Target, GTP cyclohydrolase III from Sulfurisphaera tokodaii: MKIMQINLVDYKEWTESLGYDREWKIQNFQHGFLSRLNEIAAEINSFIITYRYDSYIMLLDGVLIGKNDYILTKIKELSPVPIDICFGYGKTLLDAERNCSINMDNILLAKDEKVLVAHFDLDGFSRKRFLFDAYLEVYKIYNKLFNYAMELGGLAYYFGGDNIGIFLGVDNINKVIELANSFPNMKVGIGIGNNPREALKNAAEALHIIRIYRDRKIEIVDSKN

Starting design, an 88-residue minibinder: SEEQLEEVEYFANQLQMSGGYVRWWLRENGVVDPELERSLARLEKAFEDLAKSVGTPEYPKAKENFVKEVREFFRLFREVYEAVKAAR

Structure prediction before any mutation:
Amino acid sequence: MKIMQINLVDYKEWTESLGYDREWKIQNFQHGFLSRLNEIAAEINSFIITYRYDSYIMLLDGVLIGKNDYILTKIKELSPVPIDICFGYGKTLLDAERNCSINMDNILLAKDEKVLVAHFDLDGFSRKRFLFDAYLEVYKIYNKLFNYAMELGGLAYYFGGDNIGIFLGVDNINKVIELANSFPNMKVGIGIGNNPREALKNAAEALHIIRIYRDRKIEIVDSKN
Amino acid sequence: SEEQLEEVEYFANQLQMSGGYVRWWLRENGVVDPELERSLARLEKAFEDLAKSVGTPEYPKAKENFVKEVREFFRLFREVYEAVKAAR
């Protein structure tokens, strides 16, 4: 599994330099920067993961980067601070994150792996509750899914609302099915793709199939290419 | 062979990605390393030789040399990367 990690150097110092009336400026920057990174990632069939807003992970398996120097310069121009970029390779996505700049020869030499996305839909949590009471339950489930993703070497990501994703290699598909079955009232769309964007699209299609047939809680869509 | 052609196309994309990153990184950090630049030139030559060897008996040897040059290049780059990081 392969990643690119983008780090904002001296980000804390920059945020403090904005003065005490800074939180709205920080929020405006962070969401704007992530929006631009999502556009760049989508153009190359990748996806961006972040939870720190000063560190971003772009998934690279099956990603078509034609002009990497241009893309890296474009990302730098969006940042108010210097950026540090490293590439990671590992057996798992989590290993790739931990090995950033260690196994760079394998970014070139190792085969791209298919990407698995497990899209967990917590449907019914937000419809009949006060907003923050519903979020409490979502965060409890996200914590469990985050821990399970770590055990499998995957990356969990909160998409917002009732939607949580786990990104993995395909070798763990049976363990993902077991995890999904441990949540009897949850829908899980499993997408397998040749790149992260395709895996996400297939997961969305899998969730659509679940909603149509209404006789299953788990569905798998695989690109087979 | 068709498999060799697909492999060369894959390596072309990955070489452009990885080589582009290293050149960008060196420029952004004001680093000039002639040994690393010569290694990148050998790697690019090894890729050209690999691409020309598609469908010939020379392909396995050309691939072996390409892999060797990839590993040497990233070994050198890692040394430079760590030296710059340690200086800060």

The site centers on a hydrophobic patch formed by target L72, I85, F87, M104 and L108, bordered by charged residues and exposed loop backbone. The binder covers it with helices 1 and 3. All structures and binding outcomes here are computed rather than measured. Each step mutates the baseline, the best binder so far.

Can I order Q14F/W25T without worrying about losing binding?

Prediction: No, binding likely drops sharply. In helix 1, Q14 hydrogen-bonds to the backbone of target I107, while W25 only grazes the target. The mutant cannot be placed reliably, so its contacts offer no explanation.

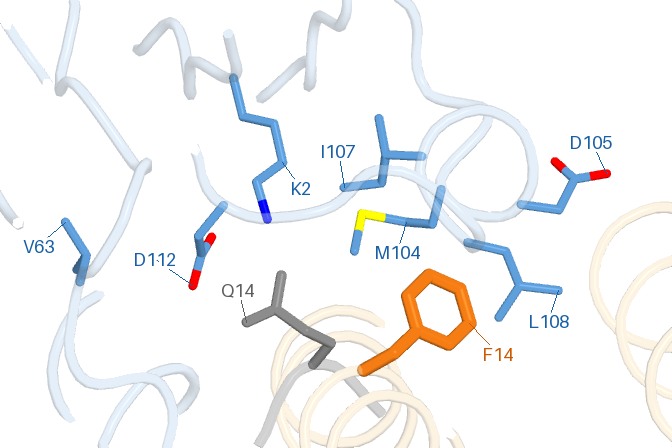
Q14F near target I107 and L108, with the old side chain gray, the new one orange and target residues blue. Dashes in these pictures mark polar contacts in a single prediction; the text follows the consensus of the predictions, so the two can differ.

Would swapping the baseline for M17T/R71L improve our hit?

Prediction: No, a slight setback. T17 in helix 1 adds a hydrogen bond to the backbone of target I65, but L71 in helix 3 gives up a salt bridge with target D105. That loss may outweigh the gain.

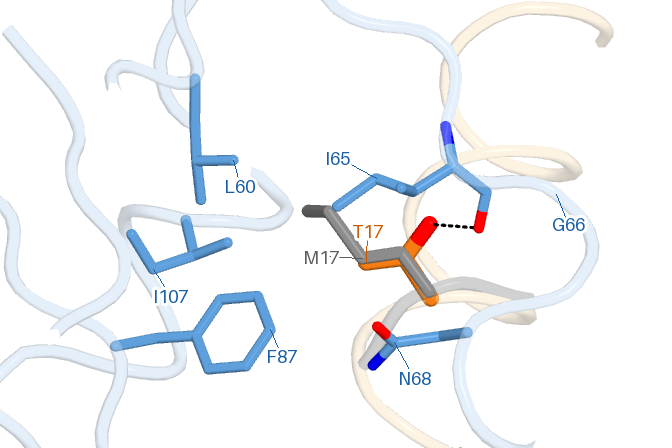
M17T beside target I65, N68 and F87.

Does binding rise after Y10F/M17I?

Prediction: Yes, it rises substantially, and this becomes the baseline. F10 in helix 1 sheds tyrosine's hydrogen bonds but lies against the target's A110 to D112 loop. I17 keeps target I65 and loses F87, while binder N13 gains hydrogen bonds to the backbone of target V63 and I65. The helix may sit better, though neither mutation can be credited alone.

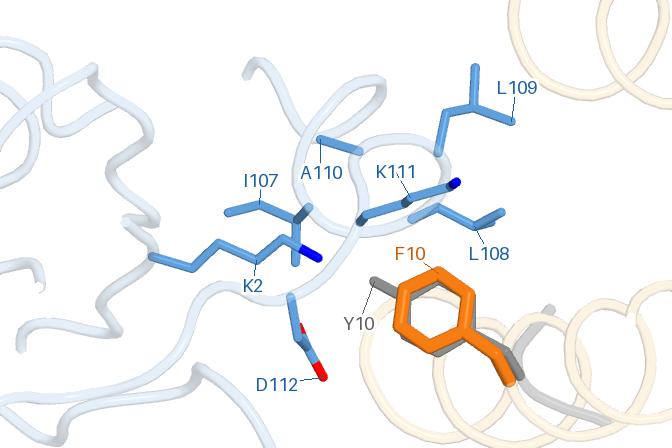
Y10F beside target K2, A110, K111 and D112.

Is F10A/Y21F safe to order without losing binding?

Prediction: No, binding likely slips a little. F21 in helix 1 keeps tyrosine's hydrophobic partners and adds target I102. A10 loses hold of the target's A110 to D112 loop, which seems the likelier cost.

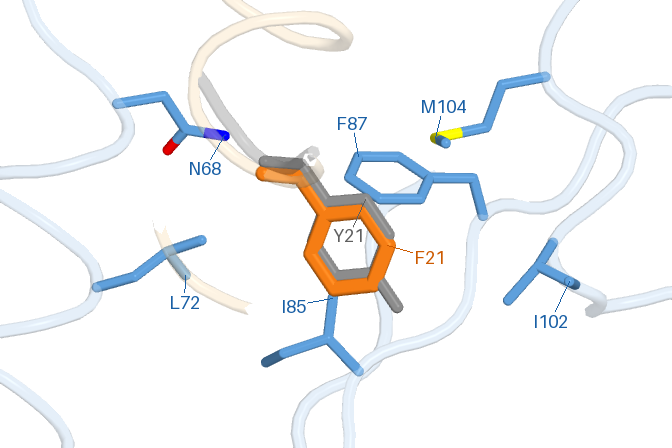
Y21F among target L72, I85, F87, I102 and M104.

Would L15M/R71H make a better hit than the baseline?

Prediction: Yes, an improvement, and both mutations carry forward. M15 touches target L108 just as leucine does. R71 only skims target D105 in the baseline, whereas H71 rests against it and forms a hydrogen bond, a plausible source of the pair's gain.

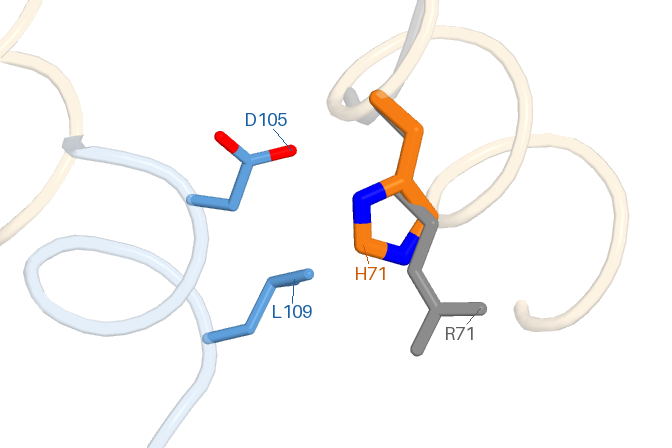
R71H beside target D105 and L109.

Does R23Y/R78S raise binding?

Prediction: No, it falls. R23 in helix 1 and R78 in helix 3 form salt bridges with target D69 and D105, respectively. Both bridges disappear, and the short S78 also loses target I102, though it still hydrogen-bonds to target N103. Lost charge pairing and packing may both contribute.

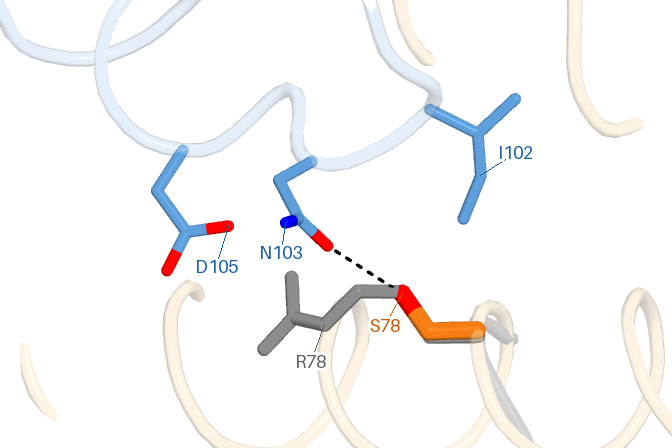
R78S near target I102, N103 and D105.

Can I order I17M/R38K/E82K and expect to keep binding?

Prediction: No, binding likely drops. Binder positions 38 and 82 make no lasting target contact. M17 reaches target F87 and I107, yet binder N13 loses its hydrogen bond to target I65. The longer side chain may gain contacts at its neighbors' expense.

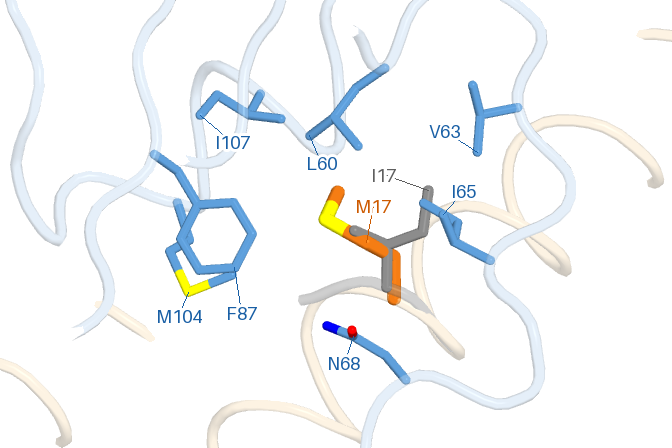
I17M among target I65, F87 and I107.

Would trading the baseline for Q16G/S18Y/L76I improve our hit?

Prediction: Yes, an improvement, giving a new baseline. In helix 1, S18 touches only target M104, while Y18 spreads across F87, M104, I107 and L108. G16 trades contact with target G66 for a backbone-to-backbone hydrogen bond with target N68, and I76 stays out of the interface. Better hydrophobic filling and a closer backbone approach could both help.

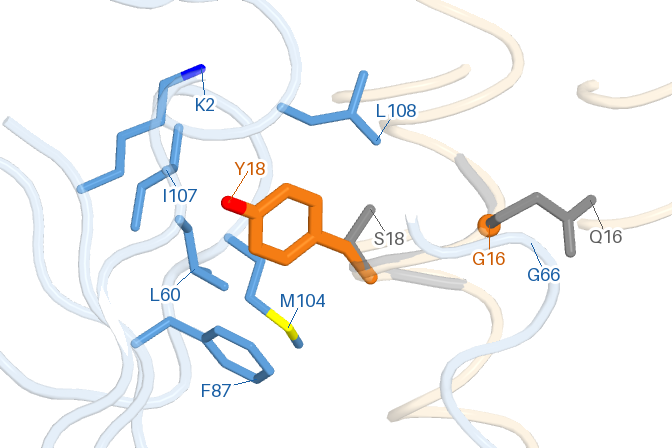
S18Y and Q16G with target G66, F87, M104, I107 and L108.

Does binding go up with F10Y/Y21V?

Prediction: No, it falls steeply. Y10 regains hydrogen bonds to target K2, A110 and D112, but the small V21 loses target I85 and I102, and binder N13 loses its bonds to the target backbone. The added polar contacts apparently cannot compensate, and either mutation could be responsible.

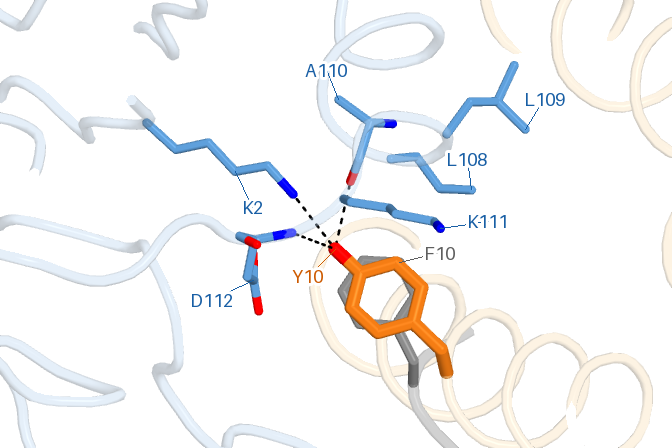
F10Y beside target K2, A110 and D112.

Can I order Y18F/Y21I without risking binding?

Prediction: No, binding likely drops a long way. F18 keeps all of tyrosine's partners, whereas I21 loses target L72, I85 and I102. This suggests that a branched side chain is a poor substitute for the ring at 21, although the missing hydroxyl at 18 may also matter.

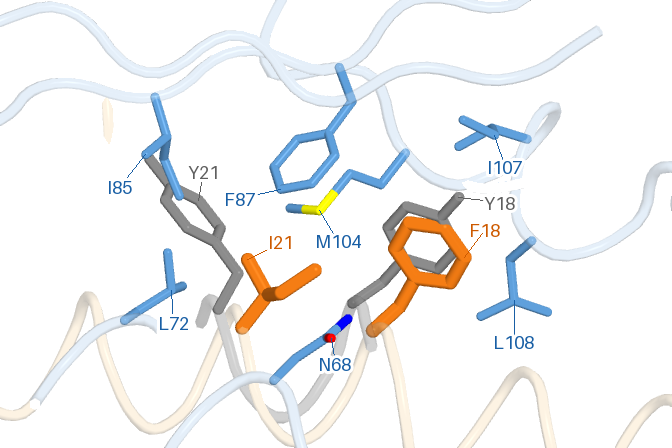
Y21I and Y18F among target L72, I85, F87 and M104.

Would switching to N13Q/H71R improve our hit?

Prediction: No, a setback. R71 forms a salt bridge with target D105 and a hydrogen bond to N106. Q13, one methylene longer than asparagine, still touches target L64 but loses the bonds to the V63 and I65 backbone, perhaps because they demand a precise reach.

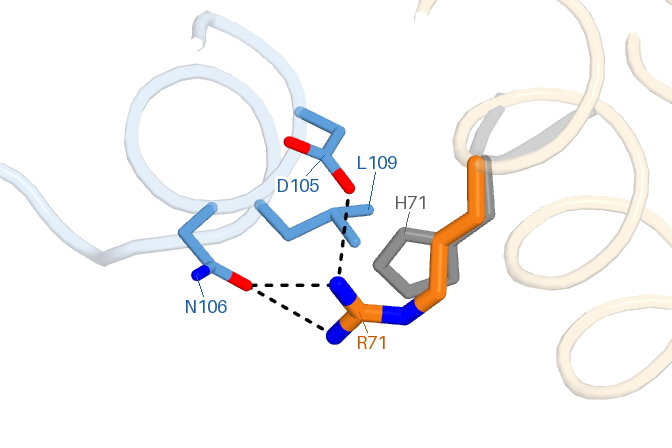
H71R beside target D105, N106 and L109.

Does binding rise after Y18W/W24Q?

Prediction: No, it falls sharply. W24 in helix 1 covers target D69, L72, T73, I83 and I85, while Q24 offers just a hydrogen bond to T73. W18 keeps its partners and adds target L60, but binder N13 loses its backbone bonds. Lost packing at 24 and crowding at 18 are both plausible causes.

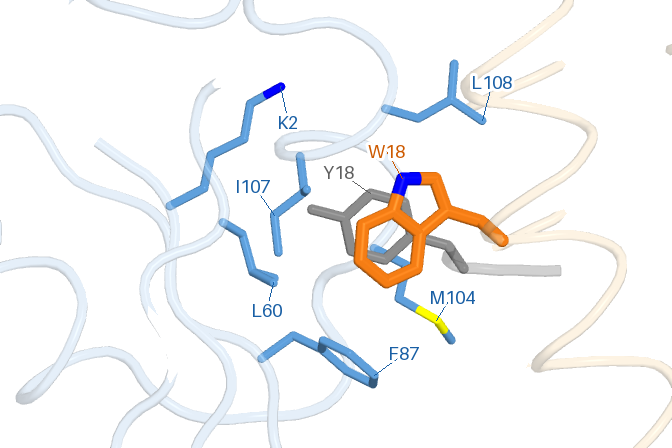
Y18W among target L60, F87, M104, I107 and L108.

Can I order R23A/F47H without worrying about binding?

Prediction: Yes, binding should hold steady, though the baseline stays. Position 47 in helix 2 makes no lasting target contact with either side chain. A23 gives up the salt bridge with target D69, which therefore looks dispensable.

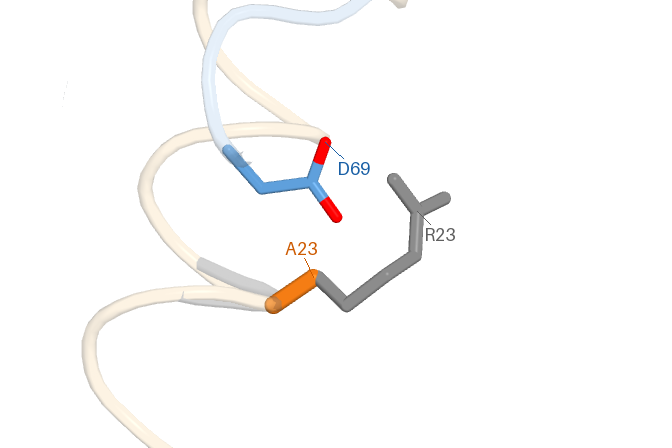
R23A beside target D69.

Would replacing the baseline with Y21I/R23A improve our hit?

Prediction: No, a setback. I21 retains target L72, F87 and M104 but loses I85 and I102, and A23 lets go of target D69. Since R23A is tolerated in the previous step, the missing ring is the likelier cause.

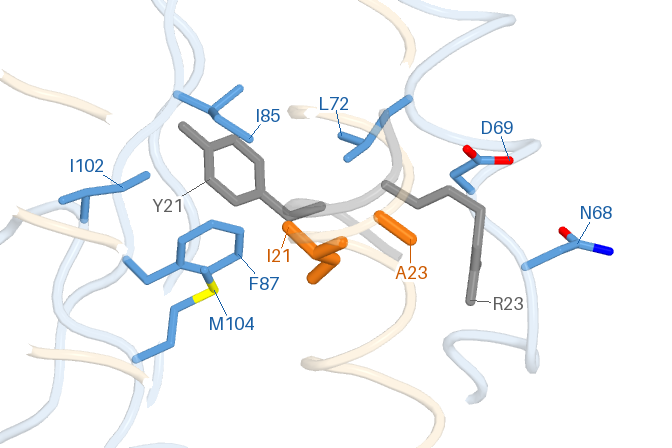
Y21I and R23A with target D69, L72, I85, F87 and I102.

Does F11Y/R23A increase binding?

Prediction: No, it stays flat, and the baseline stands. Y11 in helix 1 leans on target L109 as phenylalanine does, with no new partner for its hydroxyl. Losing the bridge to target D69 again seems to cost little.

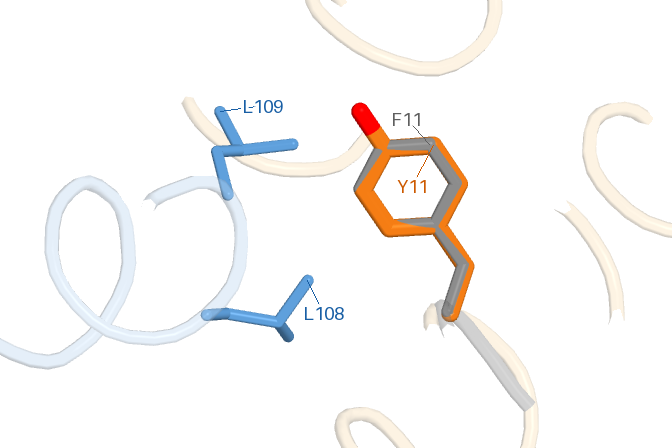
F11Y beside target L108 and L109.

Can I order F11V/Y18L and count on keeping binding?

Prediction: No, binding likely drops heavily. V11 loses target L109. L18 touches the same residues as tyrosine, but binder N13, Q14 and G16 lose hydrogen bonds to the target backbone. The smaller side chains may support helix 1 less well than the rings do.

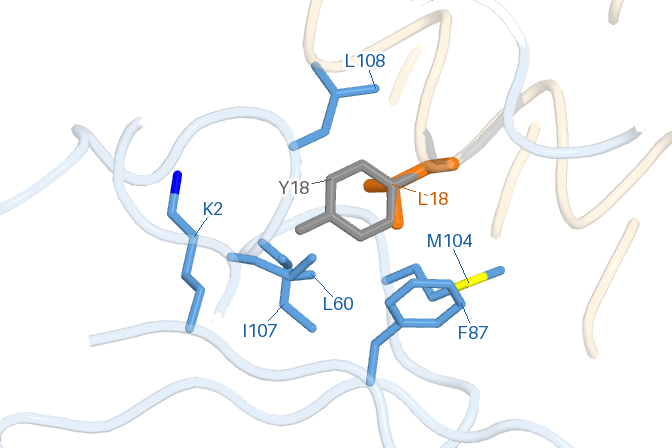
Y18L among target F87, M104, I107 and L108.

Would swapping in Y21F/R23A/K61A improve our hit?

Prediction: No, it's a lateral change and is not kept. F21 preserves all of tyrosine's packing partners, A23 merely brushes target D69, and position 61 in helix 3 lies outside the interface. At 21, the ring appears to matter more than the hydroxyl.

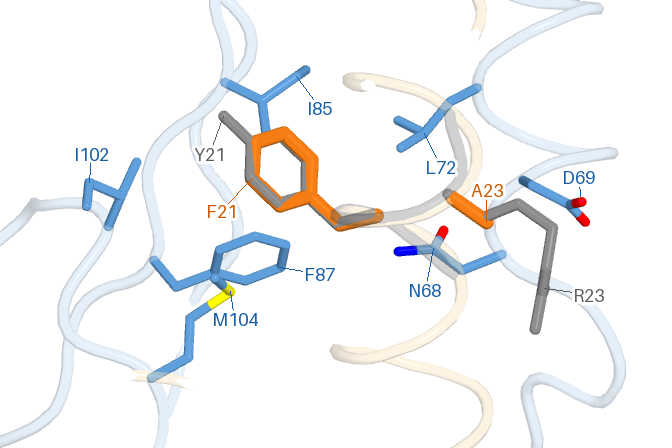
Y21F and R23A with target D69, L72, I85, F87 and M104.

The best design overall carries Y10F/L15M/Q16G/M17I/S18Y/R71H/L76I and is predicted to bind far better than the start.

Its sequence: SEEQLEEVEFFANQMGIYGGYVRWWLRENGVVDPELERSLARLEKAFEDLAKSVGTPEYPKAKENFVKEVHEFFRIFREVYEAVKAAR

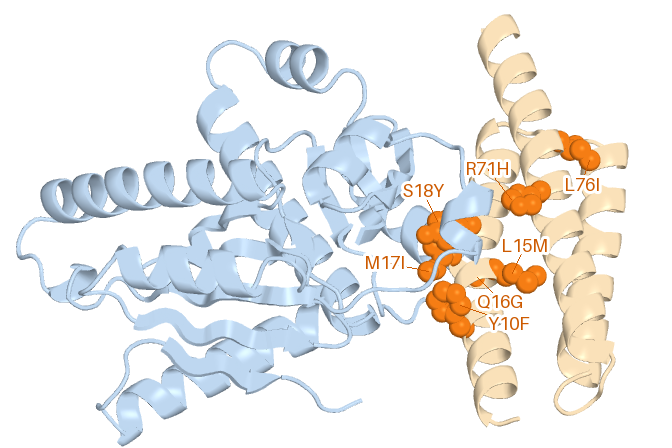
The final complex, with the target pale blue, the binder pale orange and side chains that differ from the start as orange spheres.

So what does this target want? The predictions favor aromatic side chains along helix 1, covering the hydrophobic patch: tyrosine at binder position 18, tyrosine or phenylalanine at 21, and tryptophan at 24. Phenylalanine at 10 and phenylalanine or tyrosine at 11 extend that cover to target L109 through D112. The evidence is firmest at 21, though every step combines mutations, so single-position preferences remain inferences.

Around these rings, the favored designs hydrogen-bond to the target backbone through the side chains of N13 and Q14 and the main chain of G16 and I17. On helix 3, H71 and R78 engage target D105, while V70 and F74 add hydrophobic packing. The charge on binder R23 appears optional.

The predictions argue against valine or isoleucine at 21, and against combinations that replace Y18 or W24, alter N13 or Q14, or shorten R78. Be wary of any new contact that comes at the price of N13's hold on the target backbone.